# Reshaping a minibinder against surfactant protein B

A tyrosine stands out on the helical surface of the saposin B-type domain of rabbit pulmonary surfactant-associated protein B, with nonpolar side chains and glutamates nearby. An 88-residue helical minibinder was modelled against this site, and each step below made substitutions in the running best. All structures and binding outcomes here were predicted by computer, and none came from an experiment.

Target sequence: QDPECRLCMSVTTQARNISEQTRPQAVYHACLSSQLDKQECEQFVELHTPQLLSLLSRGWDARAICQALGACVATL

Starting binder: SEEYLRRVIEFLERKLEEEPELAEVIDILLDKAIEMLEEEEEEEEEEEEILRRILGAALRYAIRNGDEDIFMAAWDIYQEIMEELENQ

At the start, binder residues Ile63, Glu68 and Phe71 surrounded the target's Tyr28, which also received backbone hydrogen bonds from binder positions 66 to 68. On the binder's third helix, Arg60 formed salt bridges with target Glu42 and Glu46, and Arg64 paired with Glu42. On its fourth helix, Trp75 lay against target Pro24, Thr49, Pro50 and Leu53. All substitutions below are in the binder.

## 1. Asp67Ser

Asp67Ser left predicted binding about the same and was not kept. This loop residue hydrogen-bonded to target Tyr28 through its backbone, which serine did too, so the acidic side chain seemed dispensable.

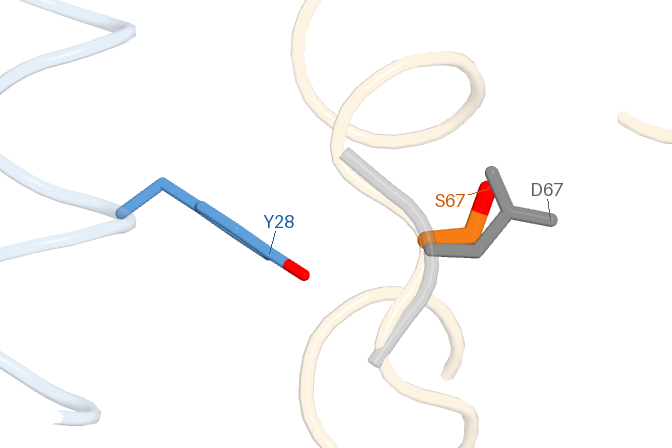
Asp67Ser beside target Tyr28, with the old side chain in gray, the new one in orange and the target in blue. Throughout, dashed lines are the polar contacts of just the one model drawn; a bond that most other predictions lack is treated as absent in the text.

## 2. Arg60Tyr

A slight predicted loss followed Arg60Tyr, and arginine stayed. Tyrosine still touched target Glu42 and Glu46 but, being neutral, could not form salt bridges with them. The missing charge, the awkwardness of a bulky ring beside glutamates, or both may have been responsible.

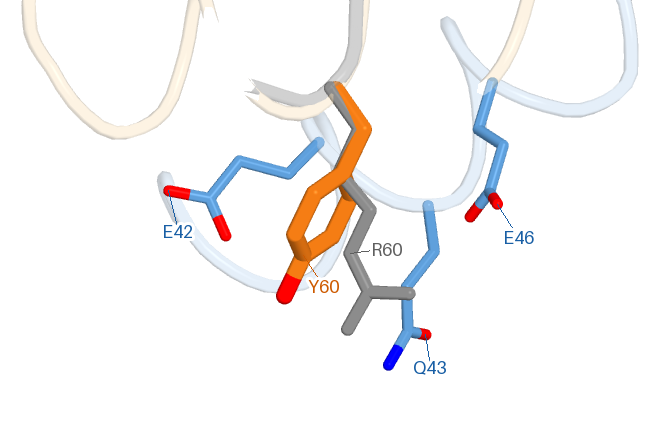
Arg60Tyr with target Glu42, Gln43 and Glu46.

## 3. Leu59Tyr

Leu59Tyr made no clear difference to the prediction and was set aside. The larger side chain on the third helix kept leucine's contacts with target Val45 and Thr49 and extended to Pro50. The binder's Trp75 lost touch with that proline, so one contact may simply have replaced another.

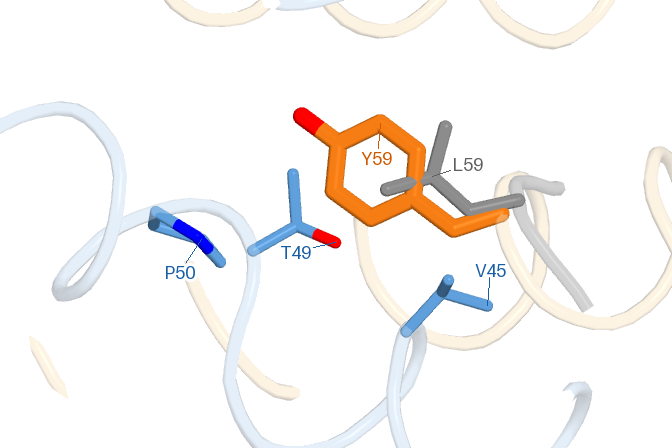
Leu59Tyr with target Val45, Thr49 and Pro50.

## 4. Val8Ala/Arg60Ala/Met72Val

With Val8Ala/Arg60Ala/Met72Val, predicted binding held level and the running best stood. Position 8, on the first helix, made no lasting contact with the target. Ala60 gave up the salt bridges and touched only target Glu46, while Val72, on the fourth helix, kept target Gln25 but lost Pro24. Neither long side chain appeared essential, although simultaneous substitutions can mask one another.

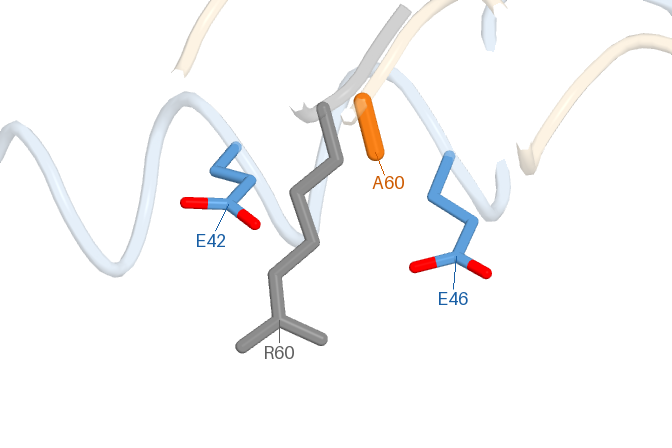
Arg60Ala with target Glu42 and Glu46.

## 5. Phe71Leu

Phe71Leu gave neither a predicted gain nor a loss, so phenylalanine remained. From the fourth helix, leucine still met target Pro24 and Tyr28 but no longer reached Val45. A smaller hydrophobic side chain apparently preserved enough of the packing.

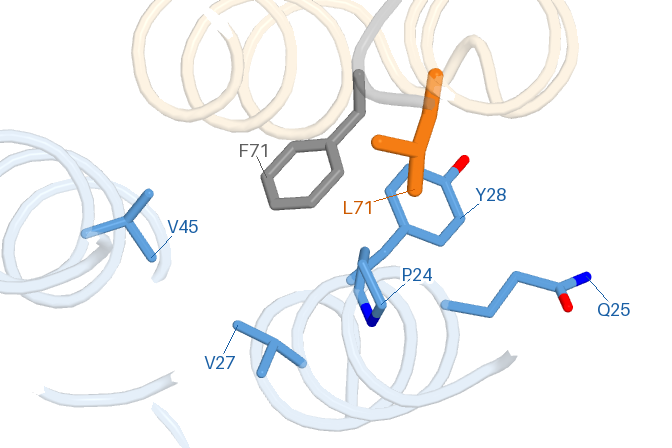
Phe71Leu among target Pro24, Gln25, Val27, Tyr28 and Val45.

## 6. Met72Phe

Met72Phe produced a predicted loss and was dropped. Phenylalanine stayed against target Gln25 but lost Pro24, and the binder's Glu68 lost its hydrogen bond to Gln25 and its packing against target His29. The Pro24 contact and that hydrogen bond had also disappeared in step 4 without a net penalty, so the rigid bulk of the ring is perhaps the better explanation.

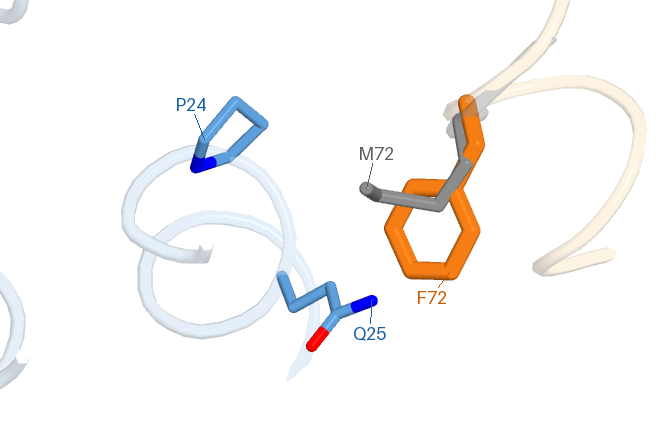
Met72Phe with target Pro24 and Gln25.

## 7. Glu18Arg/Arg60Ala/Asp67Asn

The prediction hardly moved with Glu18Arg/Arg60Ala/Asp67Asn, and none of the three was retained. The charge reversal on the first helix involved no stable target contact, and Asn67 preserved the backbone bond to target Tyr28. Ala60 again lost the salt bridges to target Glu42 and Glu46, suggesting that charge alone did not explain step 2.

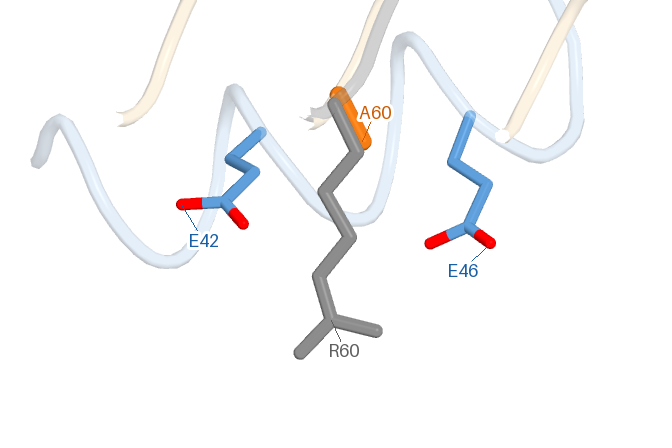
Arg60Ala beside target Glu42 and Glu46.

## 8. Asp67Asn

On its own, Asp67Asn was neutral for predicted binding and was not adopted. Exchanging the carboxylate for an amide left the hydrogen bond to target Tyr28 intact, as expected for a bond made by the main chain.

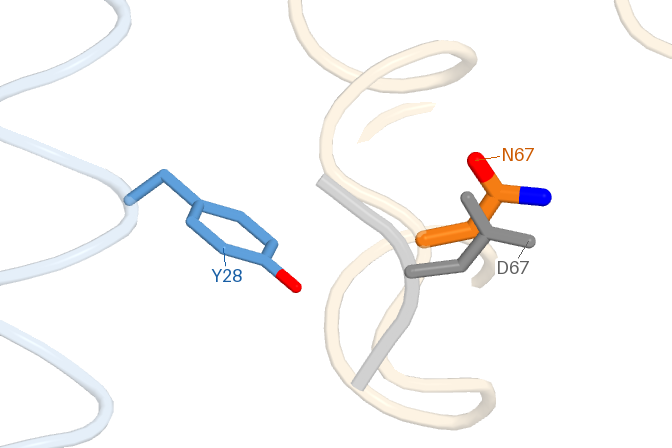
Asp67Asn with target Tyr28.

## 9. Arg52Gln

Arg52Gln brought no appreciable predicted change, leaving the starting design as the running best. On the third helix, glutamine rested against target Pro50 as arginine had, a contact that needs no positive charge.

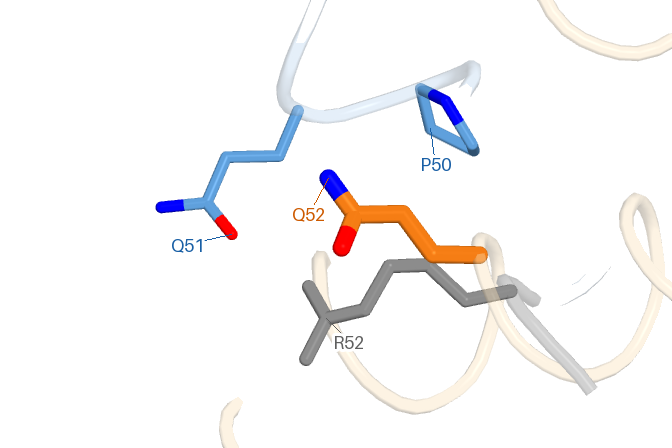
Arg52Gln with target Pro50 and Gln51.

## 10. Val8Ile/Asp67Glu/Glu68Tyr

Val8Ile/Asp67Glu/Glu68Tyr delivered a predicted gain and became the running best. Ile8 did not engage the target, and Glu67 kept the loop's backbone bond to target Tyr28. Like the glutamate it replaced at the start of the fourth helix, Tyr68 lay against target Gln25, Tyr28 and His29, though it lacked the hydrogen bond to His29.

Elsewhere, the binder's Arg52 gained a hydrogen bond to the backbone of target Glu46 and a contact with Leu47, while binder Ile63 lost target Cys41 and Val45. These mixed changes did not clearly explain the gain, and no single substitution could be credited.

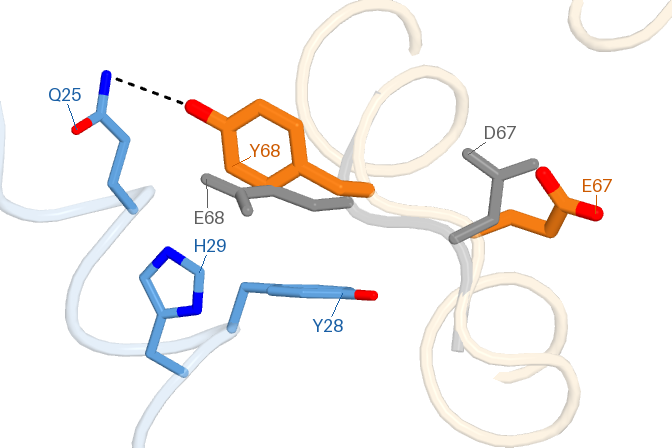
Glu68Tyr and Asp67Glu with target Gln25, Tyr28 and His29.

## 11. Leu59Phe/Arg60Lys/Tyr68Glu/Met72Val

Leu59Phe/Arg60Lys/Tyr68Glu/Met72Val resulted in a predicted gain, and all four substitutions were carried forward. Phe59 covered target Val45 and Thr49 and added Pro50. Lys60 kept the salt bridge to target Glu46 but let go of Glu42. The restored Glu68 hydrogen-bonded to target His29 in place of Gln25, and Val72 touched Gln25 without reaching Pro24.

Nearby, binder Ile63 recovered target Cys41 and Val45, and binder Phe71 reached target Thr49 as Trp75 lost it. Better nonpolar packing around Val45 plausibly contributed, but the substitutions were not separated.

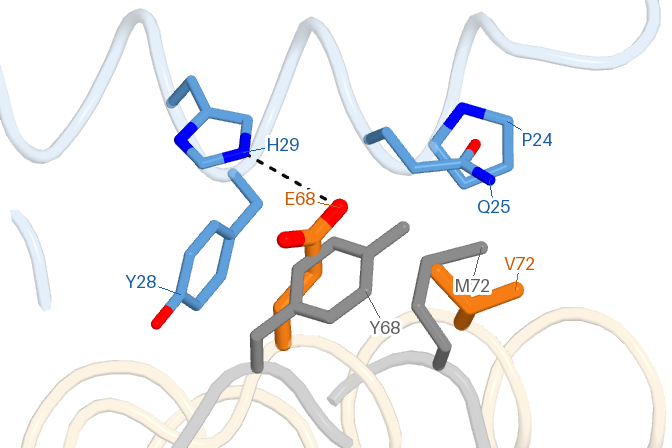
Tyr68Glu and Met72Val with target Pro24, Gln25, Tyr28 and His29.

## 12. Leu5Val/Lys60Arg/Ile70Val

Predicted binding was essentially unchanged by Leu5Val/Lys60Arg/Ile70Val, which was not kept. Positions 5 and 70 had no persistent contact with the target. Arg60 regained its salt bridge to target Glu42 while the binder's Arg64 lost its own, so the arginines may merely have traded a partner.

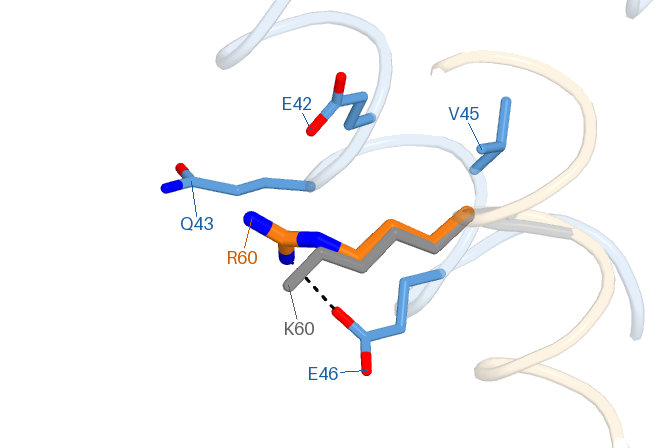
Lys60Arg with target Glu42, Gln43, Val45 and Glu46.

## 13. Ile8Val/Arg52Gln/Leu55Ala

Ile8Val/Arg52Gln/Leu55Ala roughly matched the running best in the prediction and did not replace it. Gln52 kept arginine's hydrogen bond to the backbone of target Glu46, added one to that of Leu47, and shifted its packing from Leu47 to Pro50. A neutral donor thus seemed adequate. Positions 8 and 55 made no consistent target contact before or after.

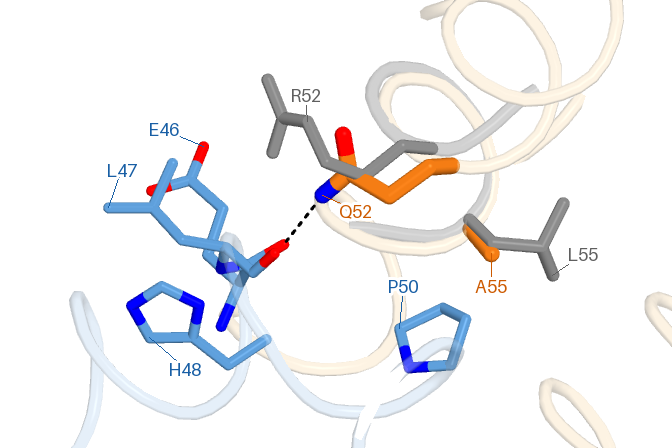
Arg52Gln and Leu55Ala with target Glu46, Leu47, His48 and Pro50.

## 14. Glu38Ala

Glu38Ala had no evident effect on predicted binding, and glutamate was retained. This position on the binder's second helix lay away from the target with either side chain.

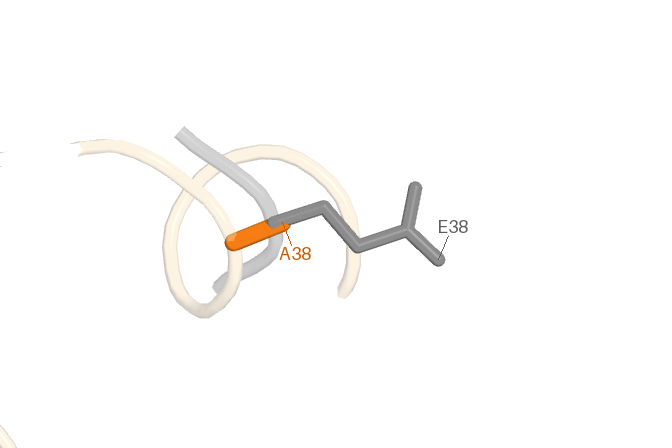
Glu38Ala, with no target residue near enough to draw.

## 15. Met82Lys

Met82Lys gave a slight predicted gain and entered the running best. Neither residue, late in the fourth helix, held a contact with the target, and the binder's Glu68 stopped packing against target Gln25. The contacts did not account for the improvement.

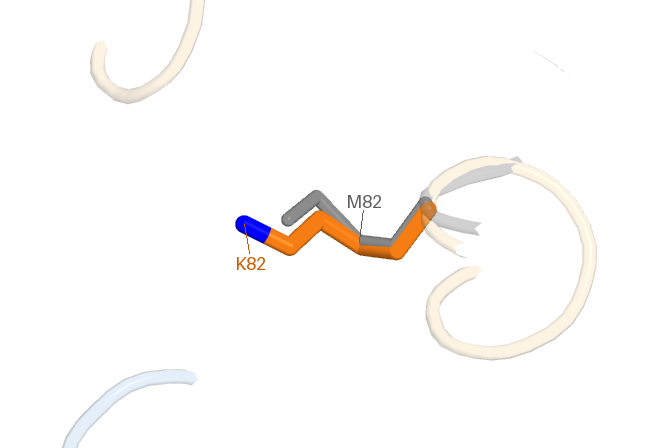
Met82Lys, with no target residue near enough to draw.

## The resulting design

The design from step 15 was the best overall, with a large predicted gain over the start and a confidently modelled interface. It carried Val8Ile/Leu59Phe/Arg60Lys/Asp67Glu/Met72Val/Met82Lys.

Final binder: SEEYLRRIIEFLERKLEEEPELAEVIDILLDKAIEMLEEEEEEEEEEEEILRRILGAAFKYAIRNGEEDIFVAAWDIYQEIKEELENQ

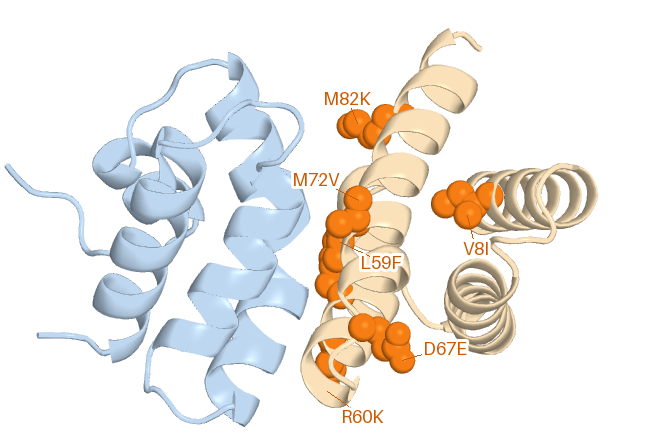
The final complex, with the target in pale blue, the binder in pale orange and side chains that differ from the start as orange spheres.

## What this target wants from a binder

The predictions favored a hydrophobic face made of binder Phe59, Ile63, Phe71 and Trp75, spanning target Pro24, Tyr28, Val45, Thr49 and Pro50. Leucine was tolerated at 71, while Ile63 and Trp75 were never varied. Phe59 arrived in a favorable combination, but tyrosine alone there was neutral, so an aromatic ring did not guarantee a gain.

Around target Tyr28, the models relied on backbone hydrogen bonds from binder positions 66 to 68. Position 67 accepted several polar side chains, and both glutamate and tyrosine at 68 appeared in improved designs. Facing target Glu42 and Glu46, the best design kept basic residues at binder positions 60 and 64, although alanine at 60 was tolerated in combinations. At binder position 52, either arginine or glutamine could donate a hydrogen bond to the target's backbone.

The predictions disfavored bulky rings at two binder positions: phenylalanine at 72, where methionine or valine served, and, more mildly, tyrosine at 60.